# Substitutions in a nanobody directed at a response regulator receiver protein

The target is a response regulator receiver protein from *Noviherbaspirillum denitrificans*.

Target sequence: MARILIVEDNPANMKLAALVLSSAGHAVIQASTAREGIALALSERPELVLMDMQLPDMDGMEATRILKAAPETSGIPVIAVTASAMKGDKERVLEVCDHYIEKPISYKSLIAEIANITR

Starting nanobody, numbered sequentially along the chain: QVQLVETGGGLVQAGGSLRLSCAASGRTSGIGRMAWFRQAPGTEREFVALIFLSGDAYYADSVKGRFVISRDNDKNMAYLQMNSLKSEDTAIYYCGAVRLGGIVNLEYGSGFNYWGQGTQVTVSS

The two are predicted to dock like this:
Amino acid sequence: MARILIVEDNPANMKLAALVLSSAGHAVIQASTAREGIALALSERPELVLMDMQLPDMDGMEATRILKAAPETSGIPVIAVTASAMKGDKERVLEVCDHYIEKPISYKSLIAEIANITR
Amino acid sequence: QVQLVETGGGLVQAGGSLRLSCAASGRTSGIGRMAWFRQAPGTEREFVALIFLSGDAYYADSVKGRFVISRDNDKNMAYLQMNSLKSEDTAIYYCGAVRLGGIVNLEYGSGFNYWGQGTQVTVSS
Repeated sequence: MARILIVEDNPANMKLAALVLSSAGHAVIQASTAREGIALALSERPELVLMDMQLPDMDGMEATRILKAAPETSGIPVIAVTASAMKGDKERVLEVCDHYIEKPISYKSLIAEIANITR
Repeated sequence: QVQLVETGGGLVQAGGSLRLSCAASGRTSGIGRMAWFRQAPGTEREFVALIFLSGDAYYADSVKGRFVISRDNDKNMAYLQMNSLKSEDTAIYYCGAVRLGGIVNLEYGSGFNYWGQGTQVTVSS
């Protein structure tokens, strides 16, 4: 059981991710924009953030750096969710995120990774 | 505190293989990414390979296809299998680890919370 913030702008992706994680016994907090995600990370203090790298208001990598700059959220592990076509961003994800998952999401793999991180 | 200890270094002929091990001890439950760096005489420490807690790995271009990083989380071990070794691979190899949530810089190795003492790898022609 972990409190997980999902930052995802696509409603269908959010619905599926939230359902799968809540069925696995996690408490899910949902944000549809990077700014909403940052605000909820601060107020809700989740144990893990699942961050889509492409968001409507800002780059998910920039959102992650904002979380890492604030003392209240800097220690929260982040899993990056990336499109398969993202070039050049892999090195930056490796530096700031605890792992990444390529779209389309394998939810079996996601559940396993969350278990590894929240141990 | 976490201690990292590298083993497996030595002298090997060009074209040969060597396997390095990195044993983590202490409060290891919060360790996330682990990495290998190397430093040859007269050079800066350079990134070799990084492995996520999941086992997914990333390599420097200079070693891609020849080196394989792996880990055993139950044993708190990381490994570097080095194949097709070249004289240019001669260096002290260092194991590094970062706590979950941490930020690192791969160019300089800053942000890694723990480092081993290093193990010498020498490739003769």

All structures and outcomes described here are computed predictions rather than laboratory measurements.

## The target's H99 strand and neighbouring loops

The first candidate carries S54→R in the binder's CDR2, where serine packs against and hydrogen-bonds to target H99. Under this substitution, predicted affinity moves sharply downward. Arginine reaches a salt bridge with target E113 but gives up the hydrogen bond, and its bulk may be difficult to accommodate.

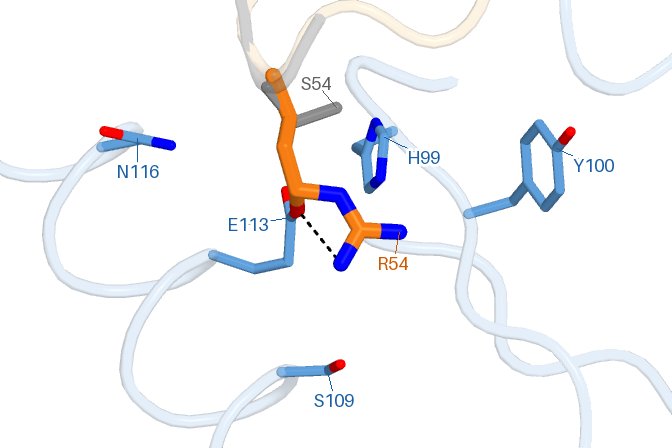
S54→R near target H99 and E113, with the old side chain in gray, the new one in orange and target residues in blue. Here and below, any dashes link polar atoms that lie close in one sampled model; only those that persist from model to model count as bonds in the text.

In CDR3, G101→Y replaces a glycine whose backbone hydrogen-bonds to target K68 and D98. Modelled affinity turns out far lower than for the parent, the best design so far. Tyrosine lies against target G75 and P77, but the K68 bond disappears, as do several CDR2 contacts. The ring probably displaces the binder.

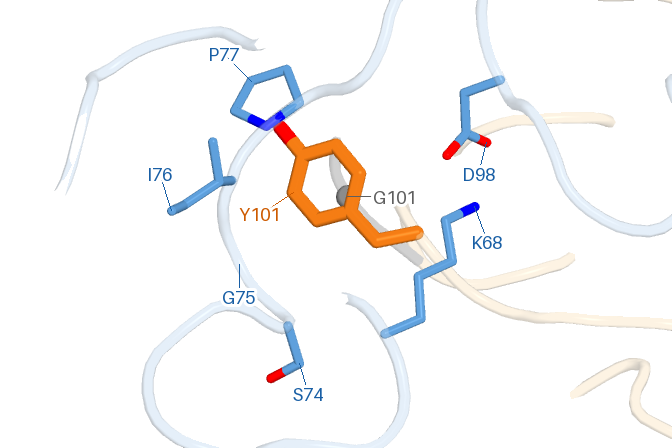
G101→Y with target K68, G75, P77 and D98.

The adjacent substitution, L100→I, alters a binder residue resting on target D98 and I117. The computed result is tighter binding, and this candidate becomes the parent. Isoleucine keeps I117 and exchanges D98 for target P77, plausibly a better partner for a hydrocarbon side chain than a charged aspartate.

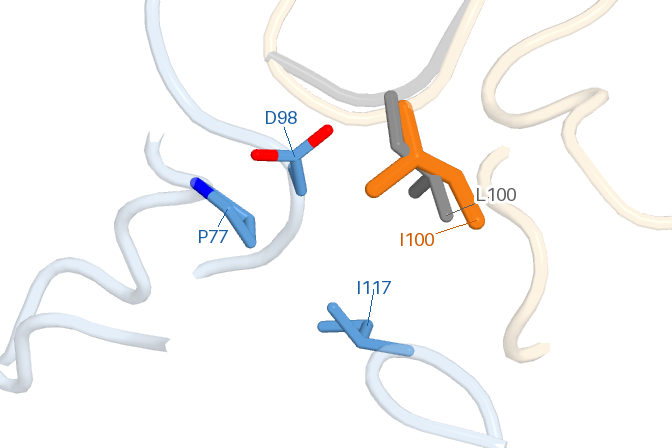
L100→I with target P77, D98 and I117.

## The surfaces around target N116 and L94

L53→K places a charge where the binder's CDR2 leucine packs against the helical target residue N116. It is predicted to compromise affinity. Lysine only grazes N116, so lost packing may explain the decline in this parent.

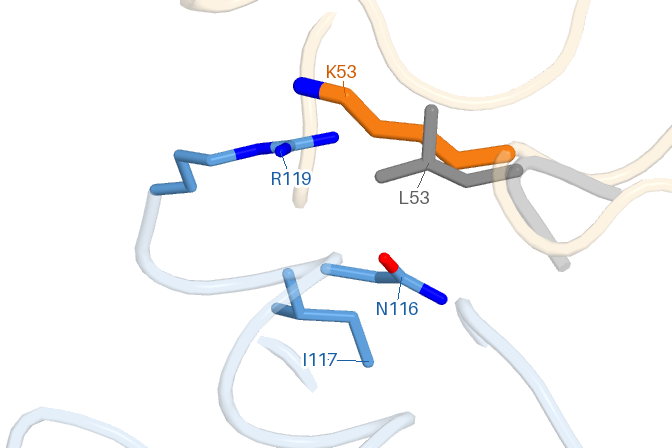
L53→K with target N116, I117 and R119.

The next candidate combines L50→I and F52→Y in CDR2. Binder L50 scarcely reaches target L94, while F52 covers target L94, D98, H99 and Y100. Once both are made, the binder is expected to grip more loosely than the parent. Tyrosine keeps the same partners and isoleucine packs on L94, but binder Y58 loses target K90 and binder L106 loses L94. Neighbouring residues may be disturbed, though neither substitution can be blamed alone.

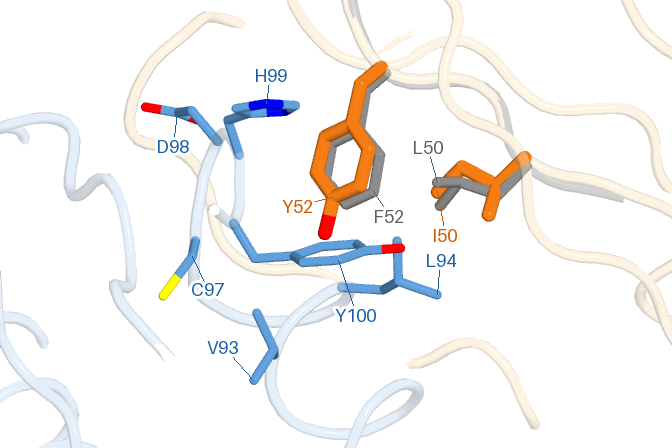
L50→I and F52→Y with target L94, D98, H99 and Y100.

## The helix end at target E95 and the region of K68

R33→Y removes a CDR1 arginine that forms a salt bridge with target D98 and hydrogen-bonds to the backbone of target L94, E95 and C97. The substitution appears severely detrimental to predicted binding. No reliable bound arrangement emerges. Arginine suits the exposed carbonyl oxygens at a helix end, and tyrosine presumably cannot replace its charge or multiple hydrogen-bond donors.

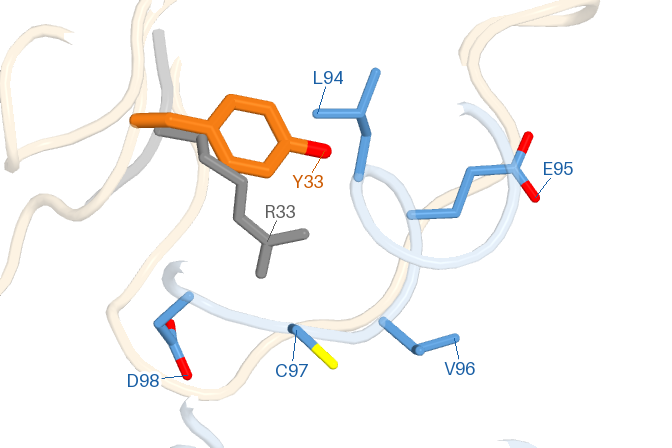
R33→Y laid onto the parent's pose, with target L94, E95, C97 and D98.

In CDR3, I103→T changes a residue that leans on target K68. Predicted affinity moves upward, and the substitution is carried forward. Threonine makes only glancing contact with target K68, E95 and V96. Added packing therefore does not explain the gain, although a small polar group may suit these charged surroundings.

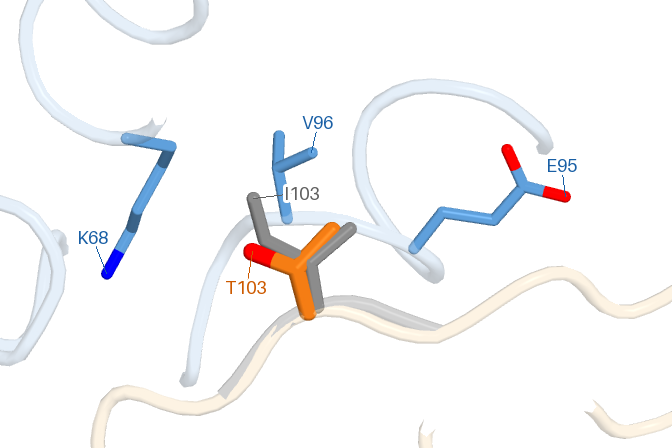
I103→T with target K68, E95 and V96.

L53→K is now applied to the parent containing T103, again replacing the binder leucine that contacts target N116. Modelled affinity turns out essentially unchanged, and the parent is retained. This time lysine packs against N116 and a backbone hydrogen bond forms. Together, the two lysine candidates suggest that keeping this contact matters more than which residue supplies it.

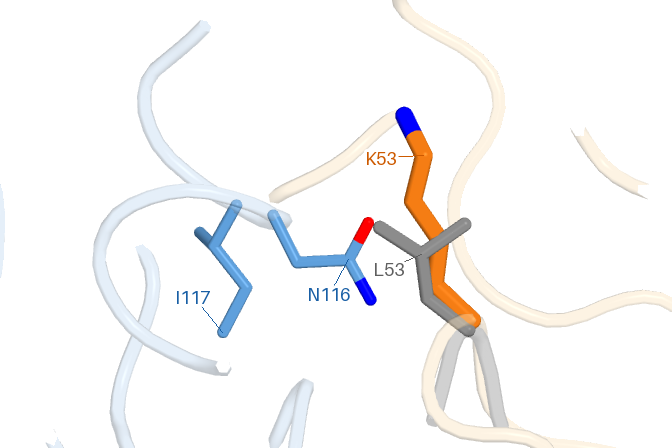
L53→K with target N116 and I117.

T103→Y enlarges the binder residue that brushes target K68, E95 and V96. Much weaker binding is computed. Tyrosine packs against V96, while binder S54 loses its contact with target E113. Since threonine also outperforms isoleucine, bulk here may hinder the seating of the binder.

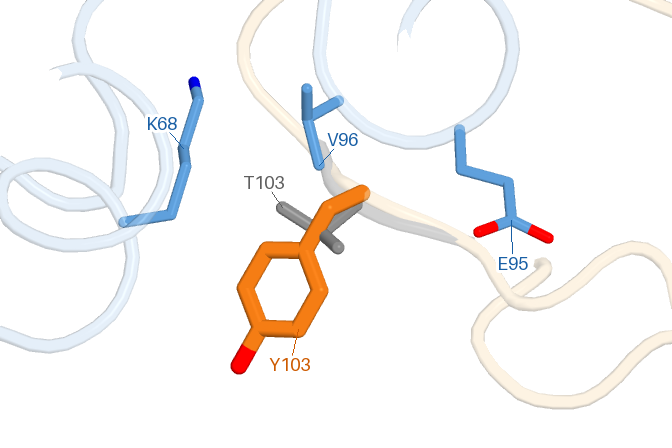
T103→Y with target K68, E95 and V96.

G101→T adds a small branched side chain where the CDR3 backbone bonds to target K68 and D98. It is predicted to compromise affinity severely. The complex cannot be modelled with confidence. As with tyrosine, the side chain may obstruct the backbone's close approach.

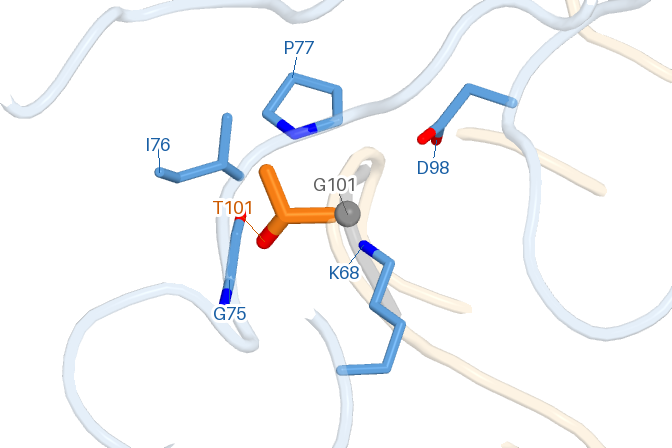
G101→T laid onto the parent's pose, with target K68, P77 and D98.

## The CDR2 face against target L94 and H99

L50→T and F52→D together alter the binder's marginal contact with target L94 and its ring spanning L94, D98, H99 and Y100. The resulting binder is expected to grip far more loosely than the parent. It has no dependable placement on the target. Removing hydrophobic surface and bringing a negative charge near D98 are both plausible causes, which this pair cannot separate.

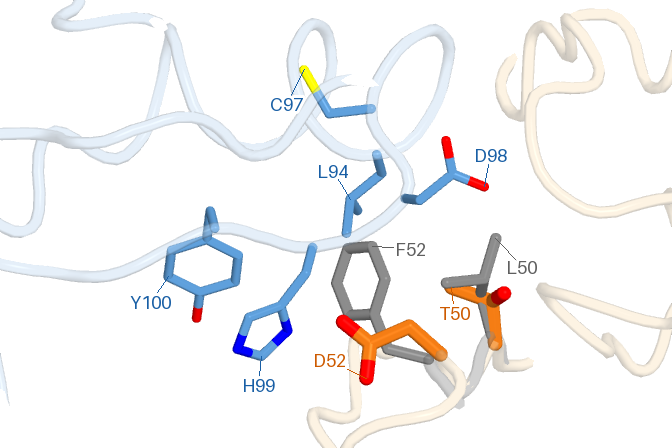
L50→T and F52→D laid onto the parent's pose, with target L94, D98, H99 and Y100.

Another candidate pairs F52→L, replacing the same ring, with D56→E, replacing a binder aspartate that just reaches target H99. The pair appears beneficial to predicted binding, and both substitutions enter the parent. Leucine retains target L94 and H99, glutamate skims target K90, H99 and Y100, and binder L50 now packs on L94. Meanwhile, hydrogen bonds from binder S54 to H99 and binder Y58 to target E91 vanish, as does the contact of binder L106 with L94. A compact hydrophobic residue may fit better, but neither substitution can be credited individually.

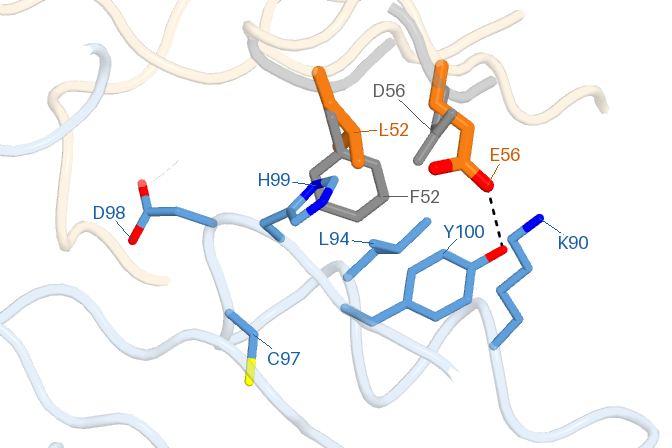
F52→L and D56→E with target K90, L94, H99 and Y100.

Y58→F and I100→F affect two sites: binder Y58 lies against target E91 and L94, and binder I100 against target P77 and I117. Under the pair, predicted affinity moves steeply downward. F58 contacts target K90, L94 and Y100 but no longer E91, while F100 trades P77 for target D98. That trade reverses the one made by L100→I and may contribute, although the missing tyrosine hydroxyl could also matter.

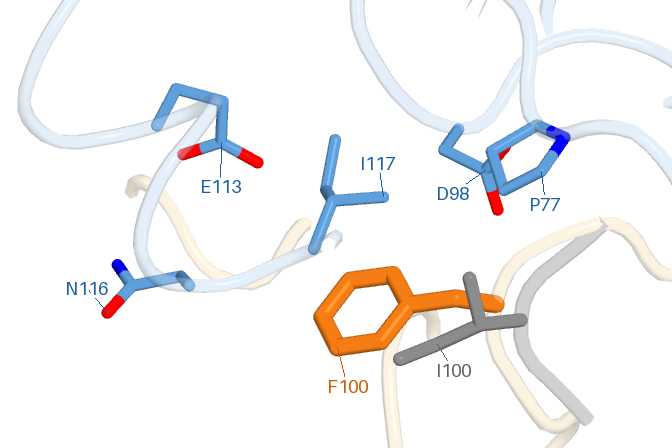
I100→F with target P77, D98 and I117.

S54→T adds a methyl group to a binder serine now resting on target E113. Modelled affinity turns out much lower. Threonine keeps E113 and both packs against and hydrogen-bonds to target H99, so the contacts do not explain the loss. With the arginine result, it suggests little tolerance for anything larger than serine.

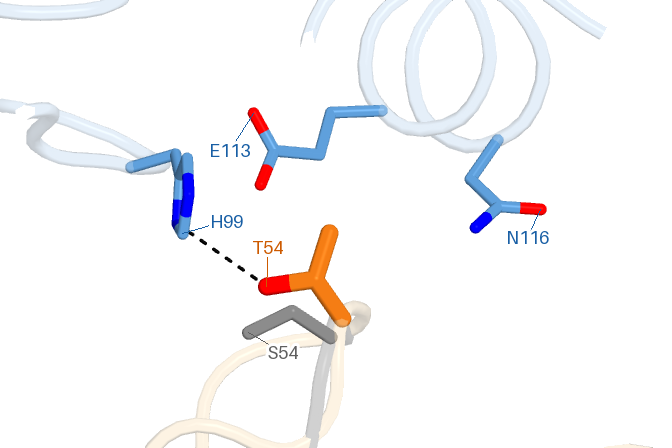
S54→T with target H99, E113 and N116.

## The CDR1 edge and the CDR3 backbone

S29→D changes a CDR1 residue at the fringe of target R119. It is accompanied by V104→K, at a CDR3 valine that packs on target E95 and shares a backbone-to-backbone hydrogen bond with it. Far weaker binding is computed. No trustworthy complex is obtained, although each new charge would seem to complement its neighbour. Disturbed packing at E95 is one possibility, but the two effects are not isolated.

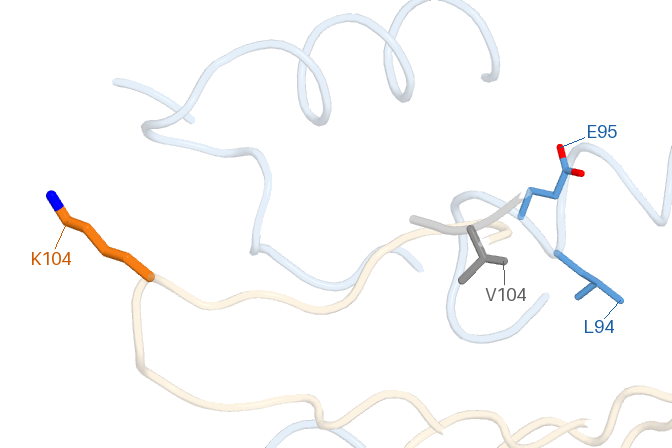
V104→K laid onto the parent's pose, with target L94 and E95.

G101→I introduces a hydrophobic side chain where the binder's backbone meets target K68 and D98. It is predicted to compromise affinity heavily. The binding geometry is again uncertain. Aromatic, polar and aliphatic replacements all fare badly, suggesting that the site needs glycine's small size or conformational freedom.

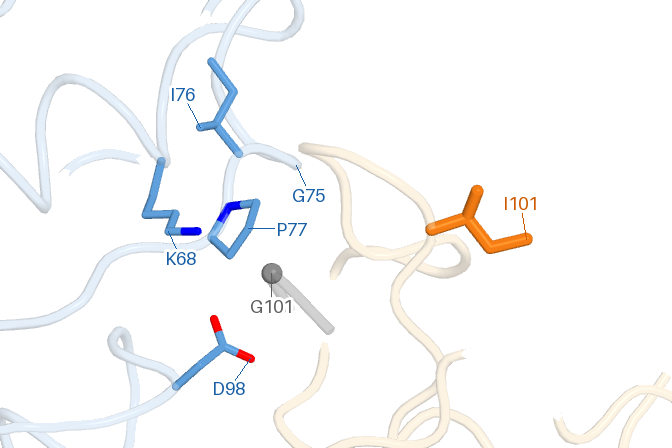
G101→I laid onto the parent's pose, with target K68, P77 and D98.

## What the predictions favor

The best design carries F52→L, D56→E, L100→I and I103→T. Its interface is modelled with confidence, and its predicted binding is much stronger than that of the starting nanobody.

Final sequence: QVQLVETGGGLVQAGGSLRLSCAASGRTSGIGRMAWFRQAPGTEREFVALILLSGEAYYADSVKGRFVISRDNDKNMAYLQMNSLKSEDTAIYYCGAVRIGGTVNLEYGSGFNYWGQGTQVTVSS

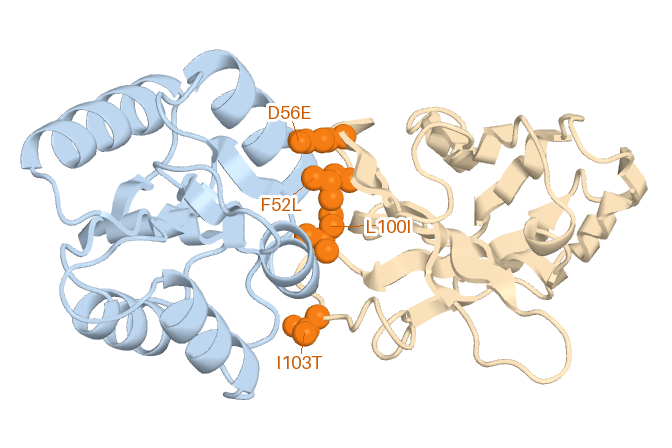
The final complex, with the target in pale blue, the binder in pale orange and side chains that differ from the start as orange spheres.

The predictions favor a polar core directed at the target's L94–D98 segment and K68. Binder R33 engages the target backbone and D98, G101 brings its own backbone to K68 and D98, and V104 and L106 hydrogen-bond to target E95.

Around this core, they favor moderately sized hydrophobic side chains: binder I100 against target P77 and I117, binder L50 and L52 against target L94, and binder L53 against target N116. Binder Y58 adds packing on target E91 and L94. The support for L52 holds only in combination with E56. Small polar residues are preferred at binder positions 54 and 103, serine and threonine respectively.

The changes to avoid are removing the arginine at binder position 33, adding a side chain at 101, and enlarging 54 or 103. An aspartate at 52, a phenylalanine at 100 and a lysine at 104 are also suspect, though each is tested only within a pair. On this target, an extra salt bridge or hydrogen bond does not by itself imply better predicted binding.